# Side-chain changes in a minibinder against RNA exonuclease 4

Target, RNA exonuclease 4 from Apocrita: MLSKMLSPEMARSSADTAKRTEKNEILESKENKGESEKGKHDTKKNKSSSRTANPNWQTYKDIVNTSTTQKSPSKRQSTNSDSSYRGKRSAKRKNTSQSIKSMASNVEAKMNLNDMTLTKHVAMDCEMVGIGDGTESMLARVSIVNRHGACIYDKYVKPRETVQDYRTPVSGIRPHHLQNGEDFHVVQKEVADILQGKILVGHALKNDLAVLFLSHPKRHLRDTSRYNLFRSVSKGNTPSLKKLAGELLGIDIQGGEHNSVEDARTAMQLYVLYKDHWESDIYRR

Starting binder, 63 residues: MSEESKKLAAEAVRIYNRLRKRGHTALQAIETAAFFLSLKGLSDAEFSEIYREFVARIERMAQ

This is the structural model for those sequences.
């Protein structure tokens, strides 16, 4: 299991705008050859940095409690029809109308304060550029969102090696982004601090962790590229995030350059929708 | 309502319908559509306007 639930066929990333639909080739064409074969020198992330708080999400911690009210969607419950209240035959239609308005009102109320709560779940996605002969990947951008999709970390990273291919049509990375980027070891430490003790959600997380030179406890990974239920969307093959978003959510992503914030949010949205079933599957093992 | 707002409301409805067809509950579908809208950088007023249009549309579809 790619040990860390990471799959080389992925390492997807962002593209919220800017670009058009013609994304992704660089990452898609290389995801499966990914770093997994390059023999990562993923020897080790730096020591787990002890620092308790990453500045980017301190304010975030002040709002932790509001996010715990999200309903737990579950496939099991989706089979329950509102007809279970049979004594409410006439109310069944009224229930449907009233229930929709009532449910929608409750959902809206939980969204006040603009997702200010910190959750134990975070989602991450990275953009990468080509180094060496152009087939190896180096971290160029990393984005992290909380359980509500609020972006709590988003940094471009200065290159540590000569960039052979910015992969811009997919990655959205341009030379000036990296010239102004943060030092890799600063980013690595900040990311390690944010991820410490968290449930990490994402798509193809092995590739992201590899270019960060970090690891994460396997039992705390939630990788949408490796969840068995999601593999059925691609007939048992490893699905792309774009395919999952379209099939499972009806959302079209990566219409141009990838955007790591958008991609992290999409992975979180998939996780949240399937959370009860997903966690139940893990618990039974 | 602006054209962009109408477009977002329509997208939210498509998300709702997709999830319902896949067997998710109405609550799950509403939550997912709301999540989608919350990520669009909308002001509170824009979100409320679009969300209400979304709710109105799915209510009509349920009648």

The site has two main parts. One is a target helix carrying Ile100, Met103, Ala104, Val107 and Glu108, followed by Met111 in a loop; it meets binder helices 2 and 3. The other comprises target Gly246 to Ile251, where a helix runs into a loop, together with the helical residues Gln269, Leu273 and Tyr274; it meets binder helices 1 and 2 and the loop between them.

All structures and outcomes described here are computed, with each design judged at its predicted interface, and none is measured. Each variant is made from the working design, meaning the best one so far.

## Helix 3 and the loop before helix 2

Y51F in the binder is expected to leave affinity for the target about the same. Tyr51, in helix 3, lies against target Ala104 and Glu108 and forms a hydrogen bond to the Ala104 backbone. Phenylalanine lacks the hydroxyl and loses that bond but keeps both packing contacts, which suggests that the ring does most of the work. The starting design is retained.

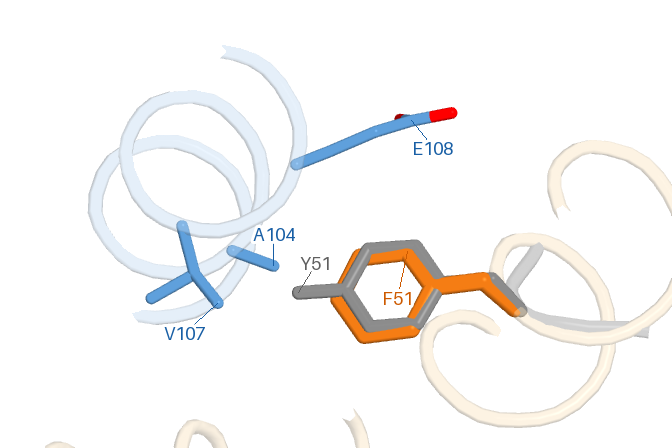
Y51F beside target Ala104, Val107 and Glu108, with the old side chain in gray, the new one in orange and target residues in blue. Here and below, any dashes link polar atoms that lie close in one sampled model; a bond that most other predictions lack is treated as absent in the text.

Were the binder to take on T25S, the predicted result would be an improvement in binding. Neither threonine nor serine at this loop position makes a steady contact with the target. Elsewhere, binder Gln28 gains a contact with target Leu273, while binder Arg18 and Glu59 lose theirs with target Leu249 and Lys101, respectively. Removing a methyl group may let the loop settle differently, but the contacts do not clearly explain the gain. T25S enters the working design.

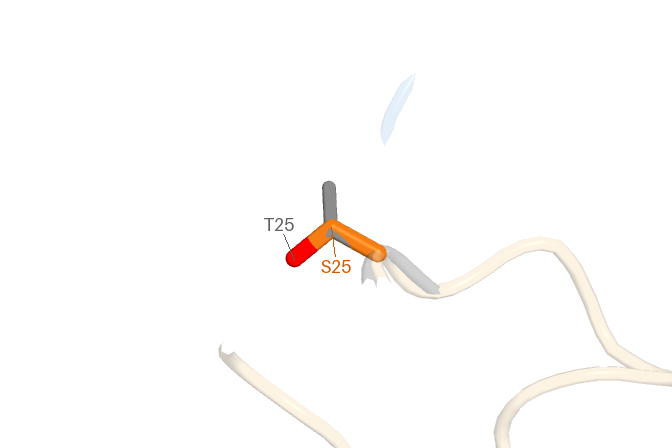
T25S, with the old binder laid onto the new pose and no target residue near enough to draw.

## Helix 2 between the target surfaces

If I30L goes ahead, the working design is predicted to be roughly matched as a binder of the target. Binder Ile30 rests on target Met103, Ala104 and Val107, and leucine keeps the first two. The pose shifts: binder Ser48 gains a hydrogen bond to target Glu108, binder Glu59 returns to target Lys101, and binder Arg18 leaves target Gly250. These gains and losses may offset one another. The change is not carried forward.

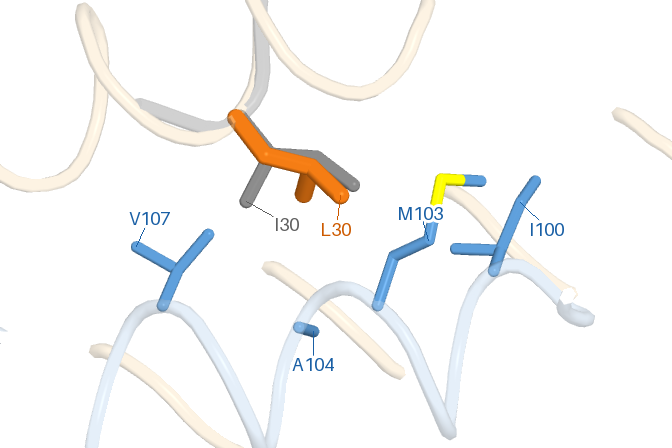
I30L near target Ile100, Met103, Ala104 and Val107, with the old binder laid onto the new pose.

Introduced into the binder, S38E gives a computed affinity that is severely compromised. Ser38 only grazes target Met111, whereas the longer glutamate presses against Met111 and Leu113. A plausible cost is that a charged group loses water beside these nonpolar side chains without gaining a polar partner. The working design keeps serine.

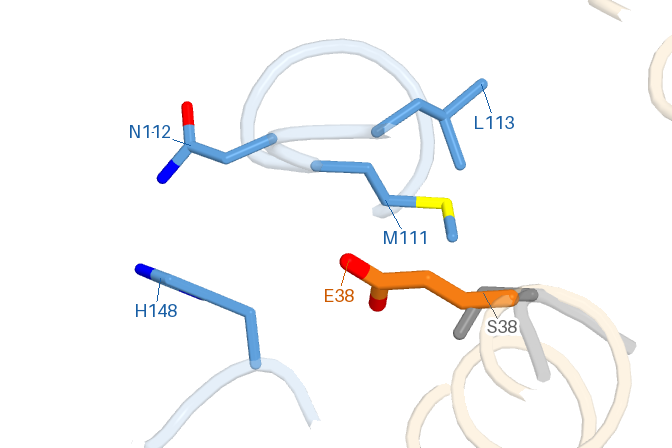
S38E beside target Met111, Asn112, Leu113 and His148.

I30M and T32Q together are expected to lower affinity sharply. In the working design, Ile30 sits on target Met103, Ala104 and Val107, and Thr32 on target Leu249. The variant cannot be placed on the target with confidence, so its contacts are unknown. Both changes replace compact, branched side chains with longer, flexible ones that may fit poorly, but neither can be blamed alone. Both are dropped.

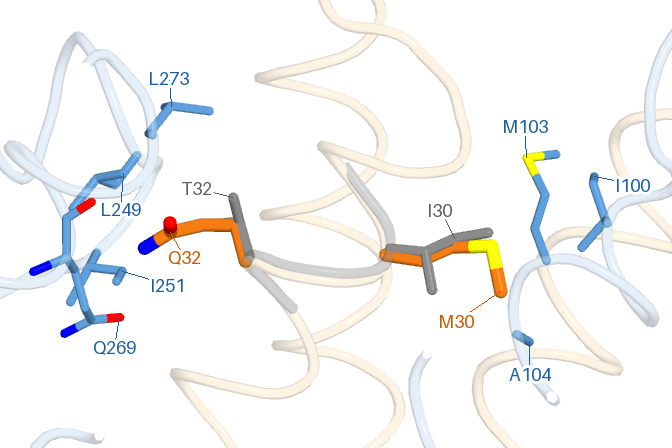
I30M and T32Q laid onto the earlier design's pose, near target Met103, Ala104, Leu249 and Gln269.

## Helix 1 and positions around the interface

Were the binder to take on I15F and G23M, the modelled result would be a large loss of binding. Binder Ile15, in helix 1, lightly brushes target Leu249, Gly250 and Ile251, while binder Gly23 has no steady target contact. No reliable pose emerges for the variant. The ring may be too bulky at position 15, or the loop may need the backbone freedom of glycine; the pair does not separate these possibilities. Neither change is kept.

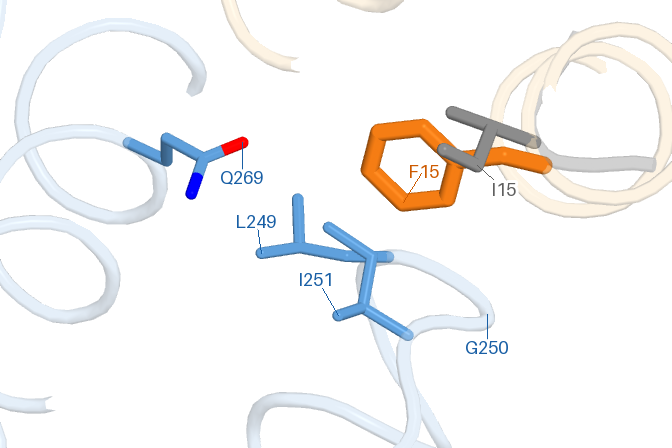
I15F laid onto the earlier design's pose, near target Leu249, Gly250, Ile251 and Gln269.

If R22Q goes ahead, the variant is predicted to bind about as well as the working design. Arg22, at the end of helix 1, makes only glancing contact with target Glu247, Leu248 and Tyr274. In a shifted pose, glutamine forms a hydrogen bond to the Glu247 backbone. Such a bond may add little when water can satisfy the same groups. Arg22 stays.

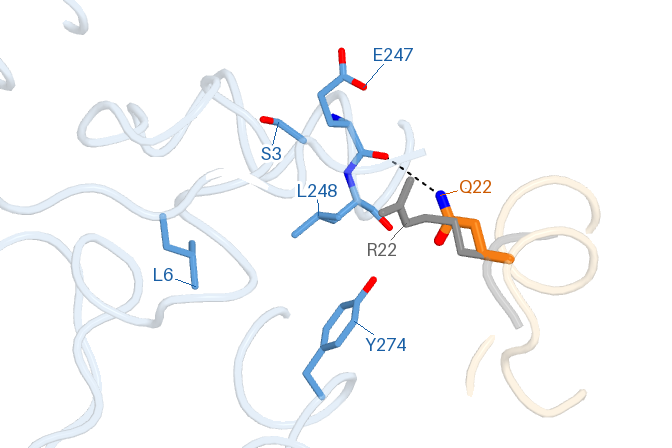
R22Q with target Glu247, Leu248 and Tyr274 among the surrounding residues.

Introduced together, L19M and F47S give a predicted affinity that is much reduced. Binder Leu19, in helix 1, scarcely reaches target Leu248 and Leu273, and methionine settles against Leu249 and Leu273 as the pose shifts. In binder helix 3, Phe47 lies against target Met111, a contact that serine loses. Giving up this aromatic packing is a plausible cause, although neither change is tested alone. The working design is unchanged.

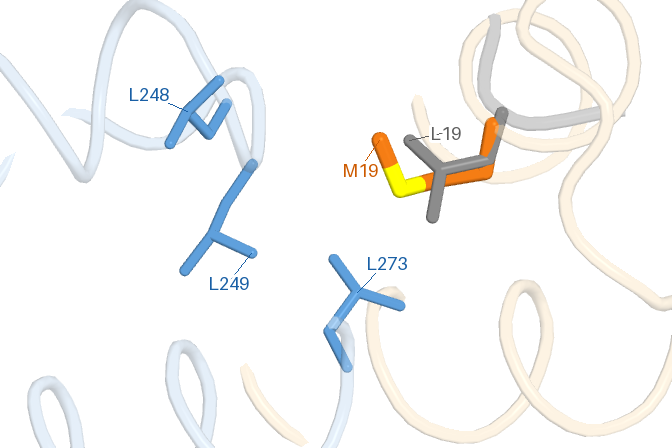
L19M beside target Leu248, Leu249 and Leu273, with the old binder laid onto the new pose.

L19F and F36H in the binder are expected to weaken affinity greatly. Beforehand, binder Leu19 lightly touches target Leu248 and Leu273, and Phe36 in binder helix 2 leans on target Ile251. Afterwards, the binder's placement is too uncertain to assign contacts. A rigid ring could crowd position 19, and the more polar histidine could be a poor partner for isoleucine. The pair is set aside.

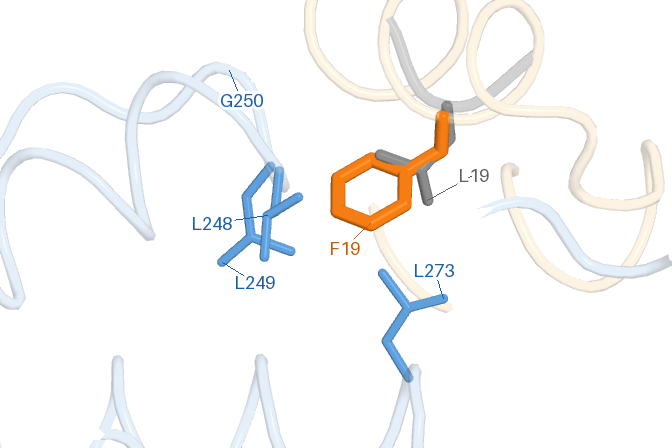
L19F laid onto the earlier design's pose, near target Leu248, Leu249, Gly250 and Leu273.

## Helices 2 and 3

Were the binder to take on D44E, the expected result would be essentially no change in binding. This helix 3 position has no steady target contact with either acidic side chain. The pose shifts and binder Glu59 picks up target Lys101, without evident benefit. The outcome is consistent with a change that preserves charge outside the contact surface, and Asp44 is retained.

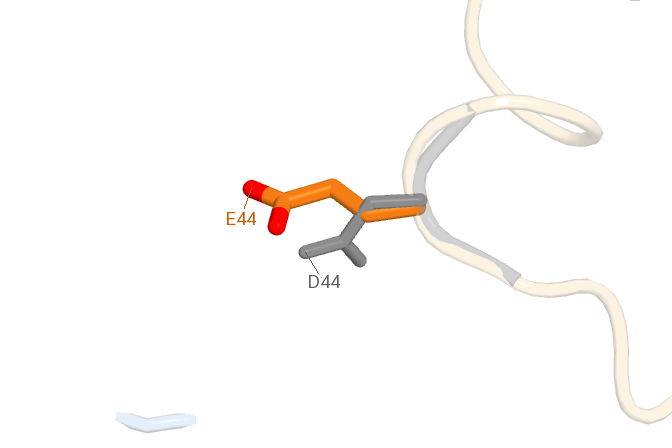
D44E, with the old binder laid onto the new pose and no target residue within drawing distance.

If T32I and Y51F go ahead, the working design is predicted to be outperformed. Binder Thr32 touches target Leu249, and isoleucine keeps that contact while also reaching target Gln269. Binder Phe51 again holds target Ala104 and Glu108 without the hydrogen bond. As the pose shifts, binder Glu59 gains target Lys101 and binder Ile30 loses target Met103.

Because Y51F alone is neutral in the starting design, T32I is the likelier source of the gain, though it is not tested by itself. Isoleucine keeps the branched shape of threonine and offers target Leu249 more nonpolar surface, unlike the glutamine tried earlier. Both changes enter the working design.

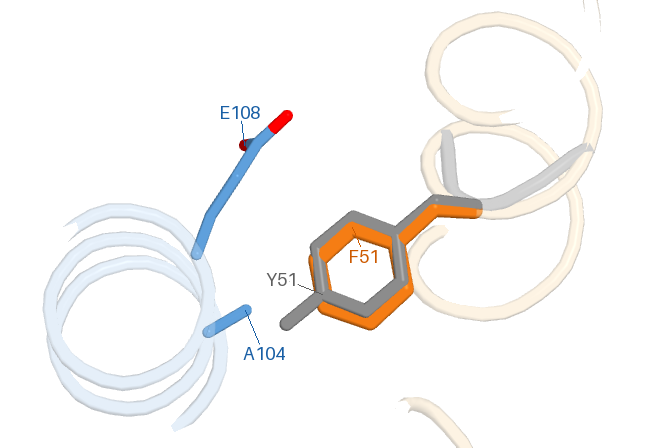
Y51F beside target Ala104 and Glu108, with the old binder laid onto the new pose.

## Around the target's Gly250 loop and Met103 helix

Introduced into the binder, R18K gives a computed affinity that is largely conserved. Arg18, in helix 1, forms hydrogen bonds to the backbone of target Gly246 and Glu247 and lies against Gly250. In a shifted pose, lysine keeps the Gly246 bond and the Gly250 contact, so the bond to Glu247 appears dispensable. The change is not adopted.

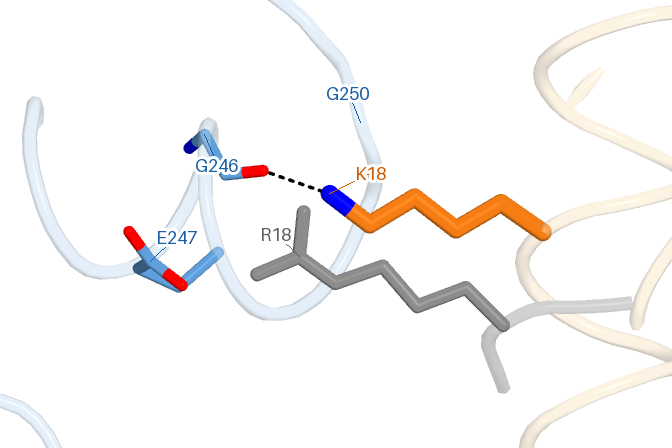
R18K beside target Gly246, Glu247 and Gly250.

R18F and L27H in the binder are expected to raise affinity for the target. Phe18 gives up the hydrogen bonds of arginine and spreads across target Glu247, Leu249 and Gly250. In binder helix 2, His27 keeps the contact leucine has with target Met103 and adds Val107. The pose shifts, with binder Arg14 gaining a hydrogen bond to the target Gly250 backbone and binder Arg22 losing one to the target Glu247 backbone.

Taken with the lysine variant, this suggests that position 18 can do without a positive charge and that packing can stand in for its hydrogen bonds. The gain cannot be assigned to either change alone, and both are carried forward.

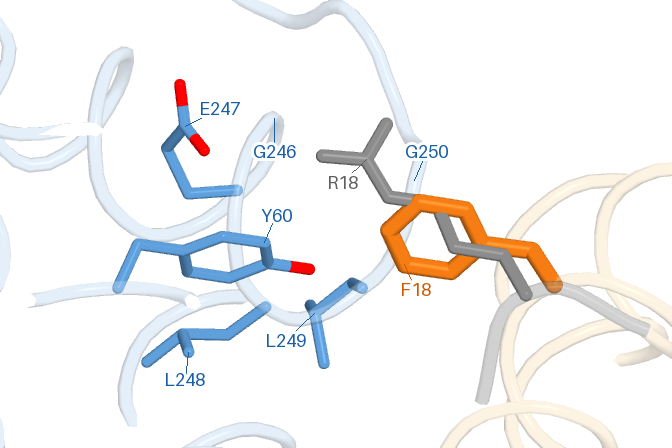
R18F beside target Tyr60 and the segment from Gly246 to Gly250.

Were the binder to take on F36H and E59Q, the predicted result would be a steep loss of binding. Binder His36 still touches target Ile251, as phenylalanine does. In binder helix 3, Gln59 keeps the contact with target Ile100 and adds a hydrogen bond to the target Ser97 backbone, while the pose shifts. The contacts alone do not explain the loss. Both variants containing F36H fare much worse, which suggests that target Ile251 prefers a nonpolar ring, although each includes another change. Neither change is kept.

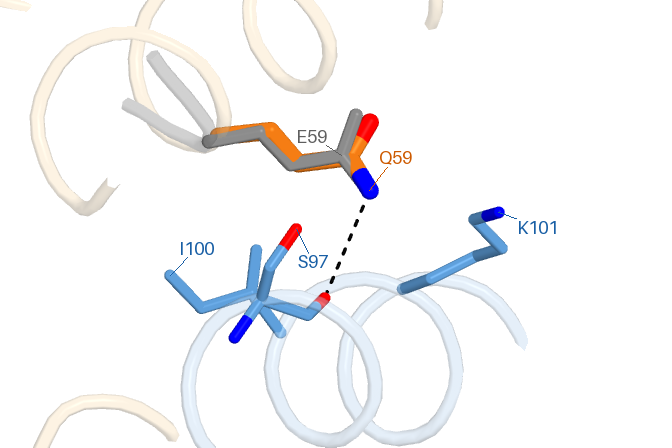
E59Q beside target Ser97, Ile100 and Lys101.

## The whole interface

The best design carries R18F, T25S, L27H, T32I and Y51F. It is predicted to bind far better than the starting design, and its interface is modelled with confidence.

Final binder: MSEESKKLAAEAVRIYNFLRKRGHSAHQAIEIAAFFLSLKGLSDAEFSEIFREFVARIERMAQ

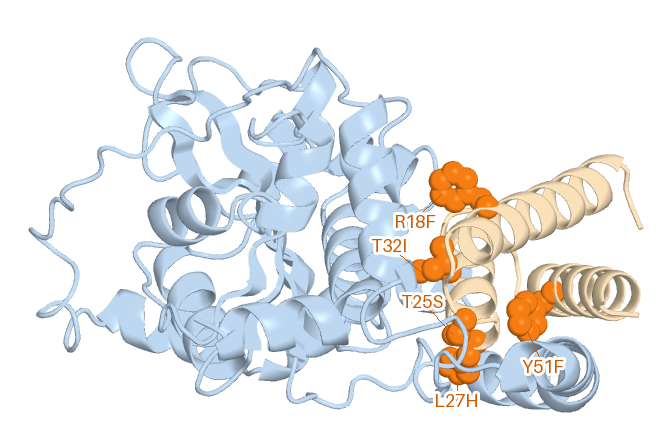
The final complex, with the target in pale blue, the binder in pale orange and side chains that differ from the start as orange spheres.

The predictions favor a largely nonpolar binder face spanning both parts of the site. Around target Leu249 to Ile251 and Gln269, it consists of branched aliphatic residues at binder positions 15 and 32 and phenylalanines at 18, 35 and 36. Along target Ile100 to Met111, it uses isoleucine or leucine at binder position 30 and aromatic rings at 47 and 51, supported by the unvaried Ala26, Ala34, Val55 and Ile58. Serine is favored over threonine at binder position 25, and histidine at 27 is favored in combination with Phe18.

Individual hydrogen bonds from binder positions 18, 22 and 51 to the target backbone appear to matter little. The predictions argue directly against glutamate at binder position 38, beside target Met111 and Leu113. With less certainty, because the changes come in pairs, they also argue against histidine at binder position 36, serine at 47, phenylalanine at 15 or 19, long flexible side chains at 30 and 32, and methionine in place of Gly23.